# An antibody Fv against an anti-anti-sigma factor

The surface covered by this antibody Fv was a largely helical face of an anti-anti-sigma factor from bacterial candidate phyla. Hydrophobic side chains occupied its middle, flanked by glutamates near the heavy chain and lysines near the light chain. All structures and binding outcomes were computed, not measured.

Target: MADTFQVTVRKEPNYAVLYTDGYINNTGGEKIAQECYKMLDEGIKNFILNLAKSPIVNSVGIAVLIELIERVREDGEKVIFCNCTPVISKTFKIMGLTQYAELYNDEKEAVAHIHS

Starting Fv: VH: DVQLQESGPSLVKPSQTLSLTCSVTGDSIRRHLWSWIRKFPGNRLEYMGYVHSERFKIYNPSLKSRISITRDTSKNQYYLDLNSVTTEDTATYYCANWDLDYWGQGTLVTVSA VL: DIVLTQSPATLSVTPGNSVSLSCRASQSDDNNLHWYQQKSHESPRLLIKFASQLVSGIPSRFSGSGSGTDFTLSINSVETEDFGMYFCQQYDDGIATFGGGTKLEIK

Structure prediction before any mutation:
């Protein structure tokens, strides 16, 4: 379904996990960011983006995610990614985002990193 | 549609800093990653780097510490500063988005004593 | 470092004939290769993305093929407006690398 981007959230005491479903373009990126900004205002400082159900991302979606990473760095602690599809992982690599973004294979590794 | 326009000096002396401006219309510069590219005499293209924000920028290693790309969201502009230029920096300079599907018209900068 | 080697450096063709331009990448990267045209006094124009995806608005006489390290841009029945420079391009770690270009000129 075109334009059926969805985000579901699992809140924990020290972090939240966002489960994205769909294309991370500007609209998808903005929905992710708005959820994170809301929770940041509520006092959550760490965000895990679980991208298992997002098949692709484009440069505009990444620009929005970079804005999110910067905002969380200023007002919180970190944004990290897990369960990236091979396509998203490759997109992050070719765009040079892996120098700035923290990526983990799965949610368990991402949670372990937040606790370290 | 996004449109880009380069502006700046056409002549720079060796050892000086080359400074160019890219003016963007049709969208906010916050929504894209923004690049500088140059074309040397002889038709060789060189990607110089991109900027999104103060902390998210990537430069071509070939330019080492000579390059700085910055943006001003209030003016919807981004900038190239290339330090310590030599005649080898003579080129046509283009601004473009990172995807390289929106390009400015290019501006020739000559570095000459 | 990625190196993109384009051949031939110059290709002379009579309008109406078909041509193929070669780009060889020093590292295999699936279909991560893009093609640009630059005519005199114009900015580069994206023709093909991801080896074979024709960009909207580009004439269908242009096509791309290949993957890994060997890529081809084909122009079926060259028109006079097609003369100019052609560049291949790849990304790695945020940086675009361009080939040296092929000049397509009238025979």
């Amino acid at each position: 379904m075109a334009d059926t981007f969805q985000v579901t959230v699992r809140k924990e005491p020290n972090y939240a996990v966002l489960y994205t479903d769909g294309y991370i373009n500007n609209t998808g990126g903005e929905k992710i960011a708005q959820e994170c900004y809301k929770m940041l205002d509520e006092g959550i400082k760490n965000f895990i983006l679980n991208l298992a159900k997002s098949p692709i991302v484009n440069s505009v979606g990444i620009a929005v995610l970079i804005e999110l990473i910067e905002r969380v760095r200023e007002d919180g602690e970190k944004v990290i990614f897990c369960n990236c599809t091979p396509v998203i992982s490759k997109t992050f690599k070719i765009m040079g985002l892996t120098q700035y973004a923290e990526l983990y294979n799965d949610e368990k590794e991402a949670v372990a990193h937040i606790h370290s | 549609d996004v449109q880009l326009q380069e502006s700046g000096p056409s002549l720079v002396k060796p050892s000086q800093t080359l400074s160019l401006t890219c003016s963007v219309t049709g969208d906010s510069i916050r929504r894209h990653l923004w690049s500088w590219i140059r074309k040397f005499p002889g038709n060789r293209l060189e990607y110089m780097g991109y900027v999104h924000s103060e902390r998210f920028k990537i430069y071509n290693p070939s330019l080492k510490s000579r390059i700085s790309i910055t943006r001003d969201t209030s003016k919807n502009q981004y900038y190239l500063d290339l330090n310590s230029v030599t005649t080898e920096d003579t080129a046509t300079y283009y601004c473009a988005n990172w995807d390289l599907d929106y390009w400015g018209q290019g501006t020739l900068v000559t570095v000459s004593a | 470092d990625i190196v993109l080697t384009q051949s031939p450096a110059t290709l002379s063709v009579t309008p109406g004939n078909s041509v193929s331009l070669s780009c060889r990448a020093s590292q295999s990267d699936d279909n991560n290769l893009h093609w640009y045209q630059q005519k005199s006094h114009e900015s580069p124009r994206l023709l093909i993305k991801f080896a074979s995806q024709l960009v909207s608005g580009i004439p269908s006489r242009f096509s791309g093929s290949g993957s890994g390290t060997d890529f081809t841009l084909s122009i079926n029945s060259v028109e006079t407006e097609d003369f100019g420079m052609y560049f291949c391009q790849q990304y790695d770690d945020g940086i675009a690398t361009f080939g040296g270009g092929t000049k397509l000129e009238i025979k």

Numbering is sequential along each chain and follows no antibody scheme. Binder residues are marked heavy or light, and all others belong to the target. Each design was made from the best so far, called the template.

## 1. Heavy H52F and light Y91K

Heavy His52, in CDR-H2, lay against Ala63, Ile66 and Glu67, hydrogen-bonding to Glu67 and the Ala63 backbone. Light Tyr91, in CDR-L3, touched Ile94. The predicted result of mutating both was enhanced binding, and this design became the template.

The phenylalanine kept the packing without the hydrogen bonds, and the lysine still met Ile94. A nonpolar ring may have suited this partly hydrophobic helix, but neither mutation was tested alone.

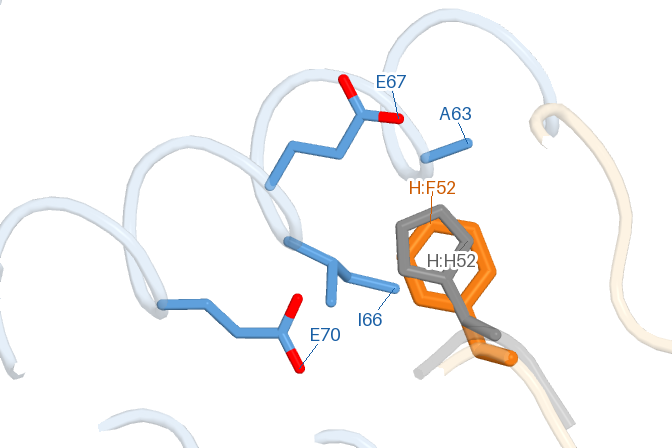
Heavy H52F beside Ala63, Ile66, Glu67 and Glu70, with the old side chain gray, the new one orange and target residues blue. Each close-up shows one of several predicted models, with close polar atoms joined by dashes; the description keeps to bonds found in a majority of the models.

## 2. Light K91H and D93N

Light Lys91 touched Ile94, while light Asp93 held Lys93 through a salt bridge and a backbone hydrogen bond. The mutations were expected to leave binding about as it was, and the template stayed.

Histidine still met Ile94, and asparagine kept only the backbone bond, suggesting that the salt bridge was dispensable.

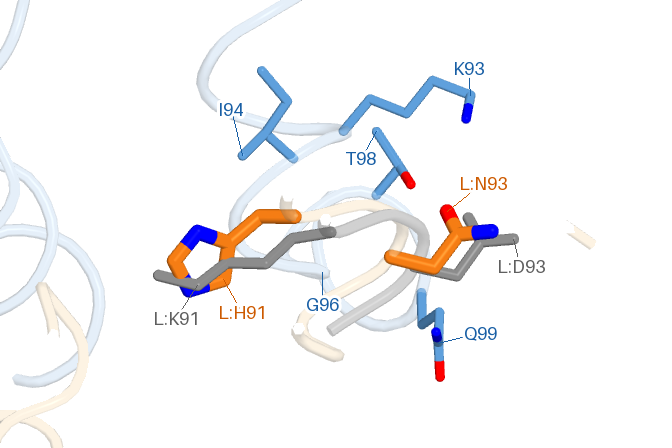
Light K91H and D93N near Lys93 and Ile94.

## 3. Heavy I58A and light D93S

Heavy Ile58, in CDR-H2, rested on Gly96 and Tyr100, and light Asp93 paired with Lys93. With both replaced, predicted binding suffered greatly.

Alanine made no steady contact, while serine lost the salt bridge but formed backbone bonds to Lys93 and Ile94. Lost isoleucine packing was the likelier cause, since the previous design had tolerated losing that bridge.

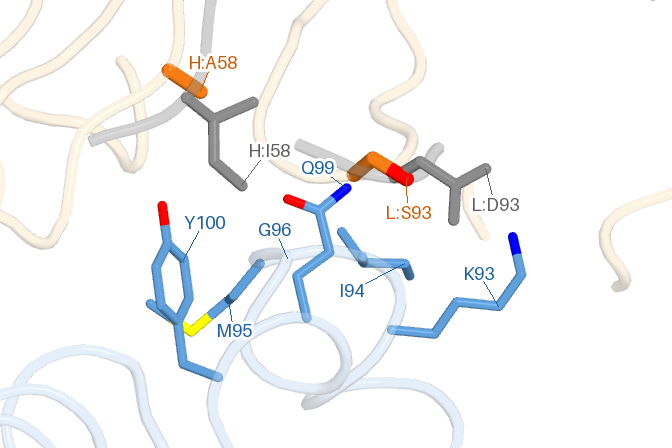
Heavy I58A and light D93S near Lys93, Ile94, Gly96 and Tyr100.

## 4. Heavy F56P and light D29G

Heavy Phe56, in CDR-H2, nestled among Ile66, Leu97 and Tyr100, while light Asp29, in CDR-L1, formed a salt bridge with Lys90. With these mutations, the design ranked below the template in predicted binding.

Proline reached only Ile66, and the neighboring heavy Lys57 lost its backbone bond to Tyr100. Glycine gave up the salt bridge, so either mutation could have been responsible.

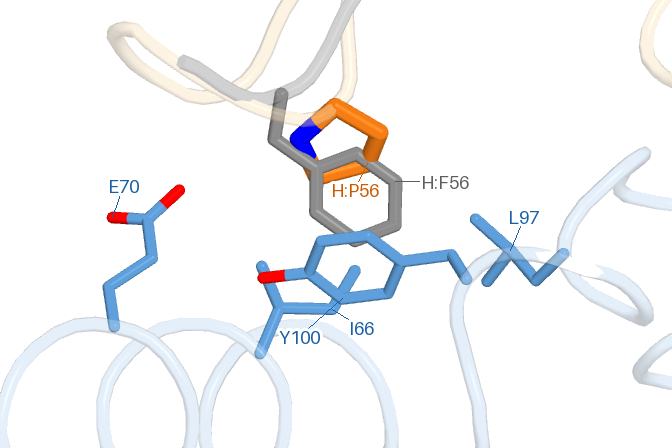
Heavy F56P near Ile66, Leu97 and Tyr100.

## 5. Heavy R55K and light D93Y

Heavy Arg55 only grazed Glu70 and Tyr100, whereas light Asp93 paired with Lys93. The mutations were judged neutral for predicted binding and were not kept.

The new lysine remained peripheral. Tyrosine preserved the backbone bond and lay against Lys93, perhaps making up in packing what it lost in charge.

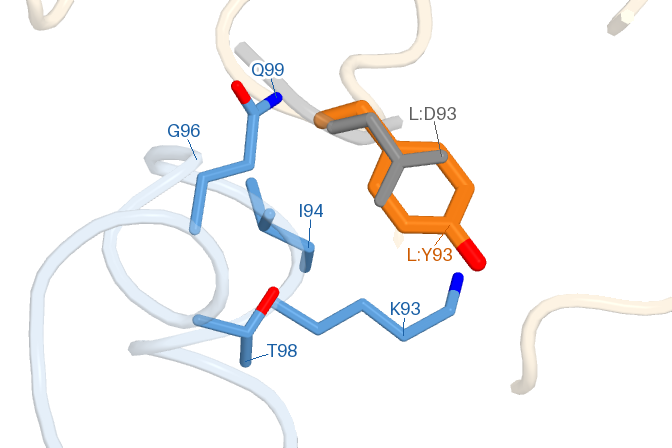
Light D93Y near Lys93, Ile94 and Gln99.

## 6. Heavy L33Q

Heavy Leu33, in CDR-H1, leaned on Met95. The glutamine variant was predicted to bind about equally, leaving the template unchanged.

Glutamine scarcely reached Met95, and light Asp30 lost its salt bridge with Lys90. Neither contact seemed essential in this template.

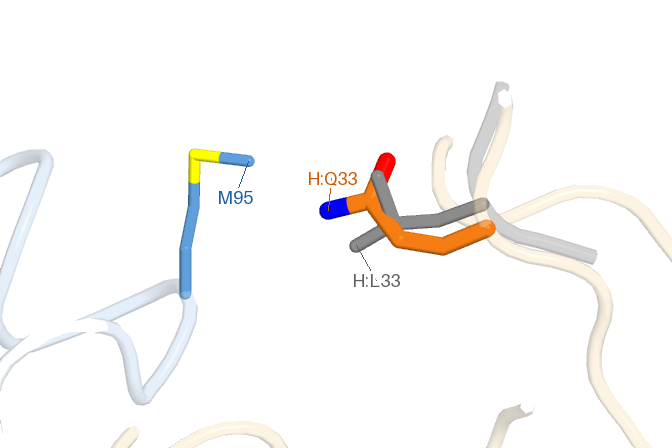
Heavy L33Q beside Met95.

## 7. Heavy R31K and F56I

Heavy Arg31 formed a salt bridge with the target's Glu30, and heavy Phe56 contacted Ile66, Leu97 and Tyr100. What followed from the mutations was a predicted impairment of binding.

Lysine merely brushed Val60, while isoleucine met Ile66 and Glu67. Heavy Arg30 also lost its salt bridge, and heavy Lys57 its bond to Tyr100. These scattered losses probably mattered, but could not be assigned to one mutation.

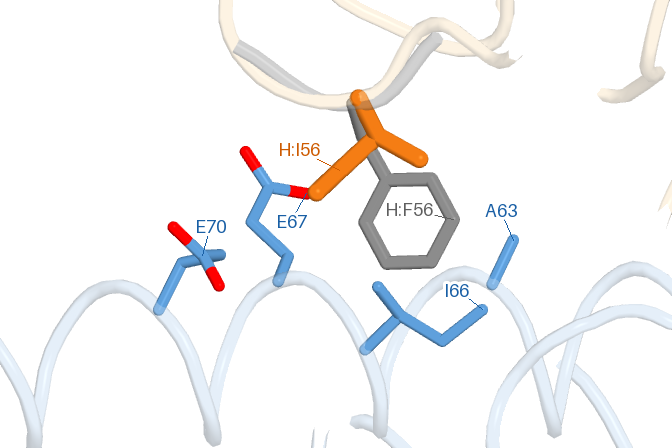
Heavy F56I near Ile66 and Glu67, with the old binder laid onto the new pose.

## 8. Light K91H

Light Lys91, which lay against Ile94, was now mutated alone. The change was expected to weaken binding.

Histidine retained that contact, and heavy Asp99 gained a hydrogen bond to Ser59, so the contacts did not explain the decline. Light D93N may have offset this cost in design 2.

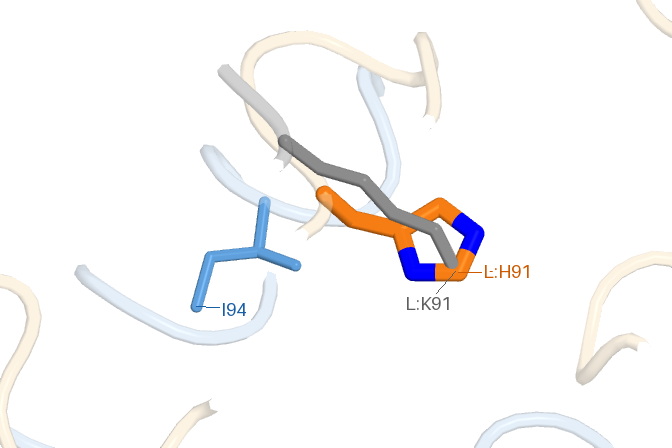
Light K91H beside Ile94.

## 9. Heavy R30Q and S53E

Heavy Arg30, in CDR-H1, formed a salt bridge with Glu67, and heavy Ser53, in CDR-H2, hydrogen-bonded to Glu70. On their replacement, modelled binding suffered severely.

Glutamine hardly reached Glu67, and the new glutamate pressed against Glu70. Repulsion between carboxylates was a plausible cause, although the lost bridge could have contributed.

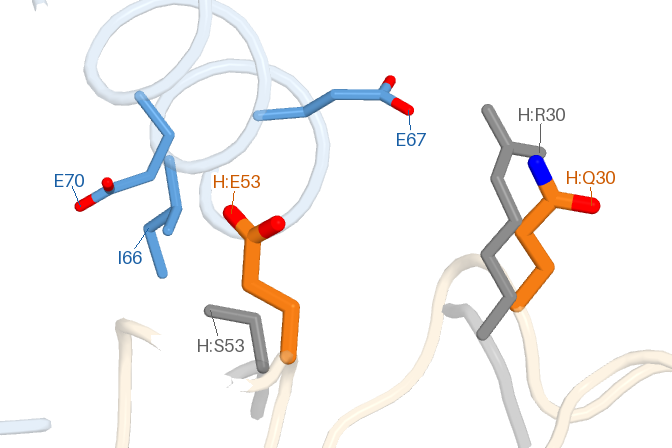
Heavy R30Q and S53E near Glu67 and Glu70.

## 10. Heavy R30E and K57L

Heavy Arg30 paired with Glu67, while heavy Lys57 bonded to Tyr100 through its backbone. The mutated design ranked above the template in predicted binding, and both mutations were carried forward.

Glutamate made no steady contact, and leucine kept the backbone bond. Heavy Phe52 gained contact with Glu70 as heavy Ile58 left Tyr100. These shifts did not clearly explain the gain, but the salt bridge was apparently unnecessary.

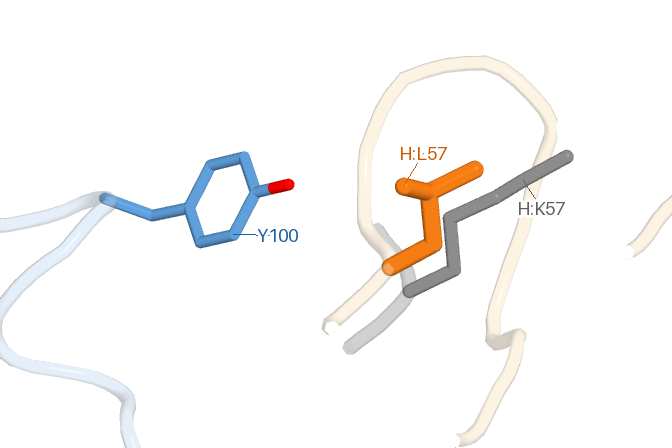
Heavy K57L beside Tyr100.

## 11. Light K91H

In the new template, light Lys91 still rested on Ile94. Histidine here was judged a loser for predicted binding, by a wide margin.

The Ile94 contact persisted and CDR-L1 even gained contacts, again leaving the loss unexplained. Lysine's charge or flexibility may have mattered.

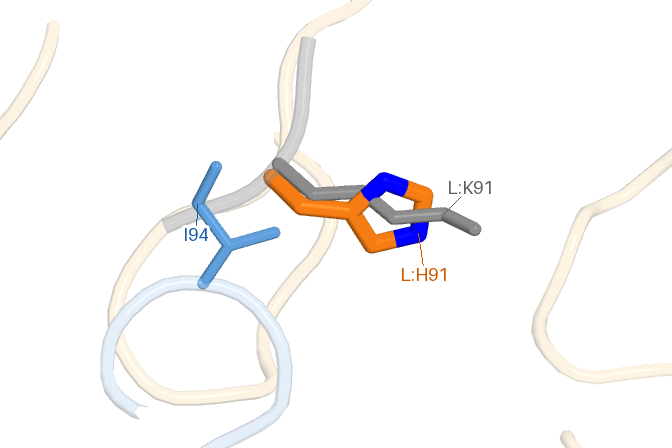
Light K91H beside Ile94.

## 12. Heavy F56A

Heavy Phe56 now contacted Ile66, Glu70, Leu97 and Tyr100. The alanine variant was predicted to bind better and became the template.

Alanine touched Ile66 and Glu67, while heavy Leu33 moved from Met95 onto Ser59, Val60 and Ala63. Removing the ring may have let the heavy chain settle differently. Proline and isoleucine had been tried in an earlier template and alongside other mutations, so those designs had not shown the ring to be necessary.

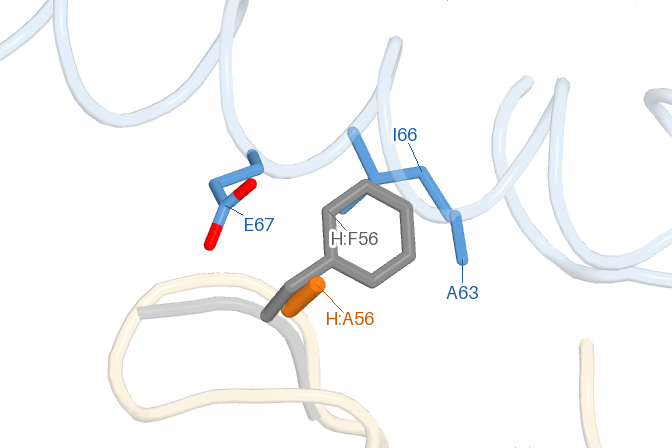
Heavy F56A near Ala63, Ile66 and Glu67, with the old binder laid onto the new pose.

## 13. Light D30E and D93E

Light Asp30 paired with Lys90, and light Asp93 engaged Lys93 and Gln99. Lengthening both had no net effect on predicted binding, and neither mutation was kept.

Both salt bridges survived, suggesting that the flexible target lysines accommodated either length. Light Glu93 added hydrogen bonds to Ile94, Thr98 and Gln99, while light Lys91 lost contact with Ile94.

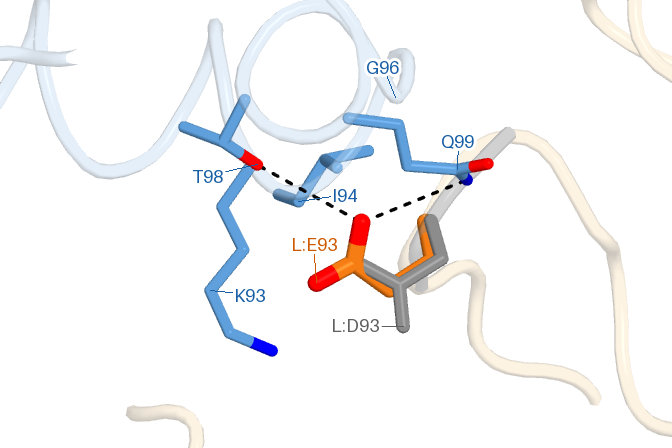
Light D93E near Lys93, Ile94, Thr98 and Gln99.

## 14. Heavy R55K

Heavy Arg55 now lay along Glu67, Glu70 and the like-charged Arg71, forming a salt bridge with Glu74. The mutation was expected to leave binding much the same, and the template stood.

Lysine kept the bridge and the Glu67 contact. Reduced packing may have been balanced by less repulsion from Arg71.

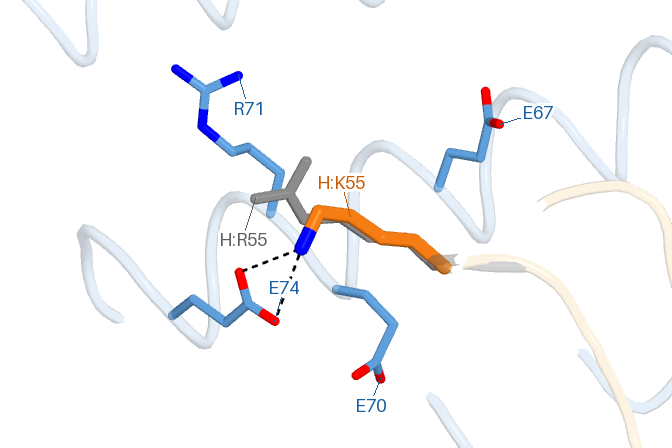
Heavy R55K near Glu67, Glu70, Arg71 and Glu74.

## 15. Light N32I

Light Asn32, in CDR-L1, only skimmed Lys90 and Ile94. Under this mutation, computed binding was essentially unaffected, and the template was retained.

Isoleucine packed against Lys90, but light Lys91 and light Asp93 lost their packing with Ile94 and Gln99, respectively, possibly cancelling any benefit.

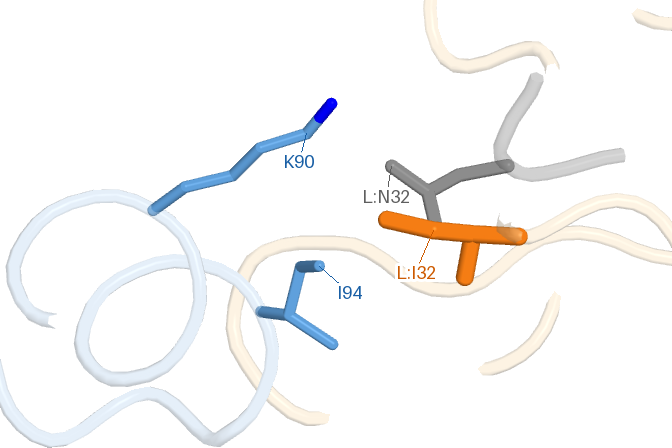
Light N32I near Lys90 and Ile94.

## 16. Light G94N

Light Gly94, in CDR-L3, was hydrogen-bonded to Ile94, backbone to backbone. With asparagine there, the design ranked far below the template in predicted binding.

Asparagine made no steady contact, and Lys93 lost both its salt bridge to light Asp92 and its backbone bond to light Asp93. The loop probably depended on glycine's small size or conformational freedom.

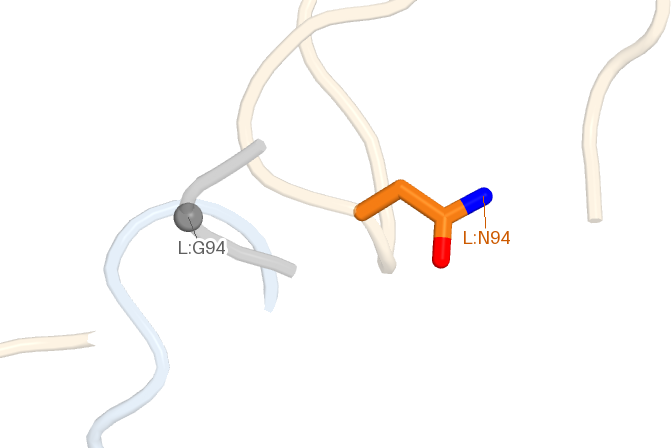
Light G94N, with the old binder laid onto the new pose.

## 17. Heavy S53E

Heavy Ser53 now sat against Glu67 and hydrogen-bonded to it. Glutamate was judged a severe setback for predicted binding.

The complex could not be modelled reliably, so its new contacts were unknown. Repulsion from the acidic helix would fit both this result and design 9.

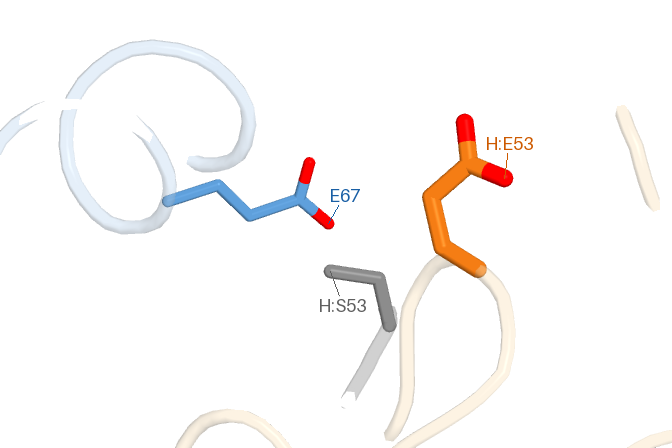
Heavy S53E with Glu67.

## What the predictions favored

Design 12 was the best overall, with a confidently modelled interface and far better predicted binding than the starting Fv. It carried heavy R30E, H52F, F56A and K57L, together with light Y91K.

Final Fv: VH: DVQLQESGPSLVKPSQTLSLTCSVTGDSIERHLWSWIRKFPGNRLEYMGYVFSERALIYNPSLKSRISITRDTSKNQYYLDLNSVTTEDTATYYCANWDLDYWGQGTLVTVSA VL: DIVLTQSPATLSVTPGNSVSLSCRASQSDDNNLHWYQQKSHESPRLLIKFASQLVSGIPSRFSGSGSGTDFTLSINSVETEDFGMYFCQQKDDGIATFGGGTKLEIK

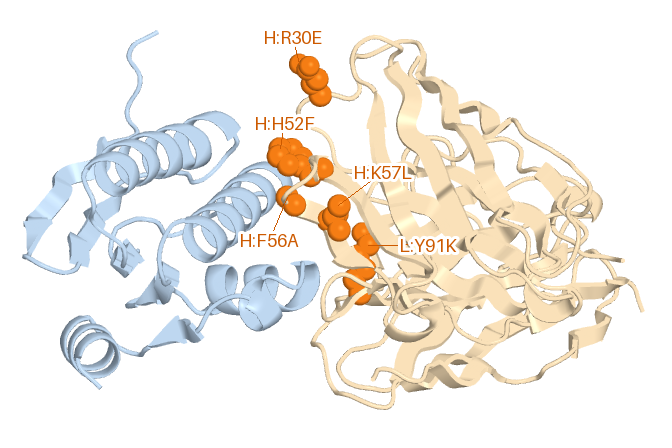
The final complex, with the target pale blue, the binder pale orange and side chains that differ from the start as orange spheres.

Over the target's middle, the predictions favored nonpolar cover: heavy Leu33 and heavy Phe52 around Val60 and Ala63, heavy Trp98 on Met95, and a bulky residue such as heavy Ile58 against Gly96 and Tyr100. Heavy Tyr50 added a hydrogen bond to the Met95 backbone. Beside Glu67, small uncharged residues were preferred, namely heavy Ser53 and heavy Ala56.

At the edges, heavy Arg31 and a basic residue at heavy 55 met the target's Glu30 and Glu74, while light-chain acids met Lys90 and Lys93. CDR-L3 fared best with light Lys91 and light Gly94. Light 93, which bonded through its backbone, accepted varied side chains.

The predictions argued against glutamate at heavy 53, histidine at light 91 and asparagine at light 94, and, less certainly, against shortening heavy Ile58.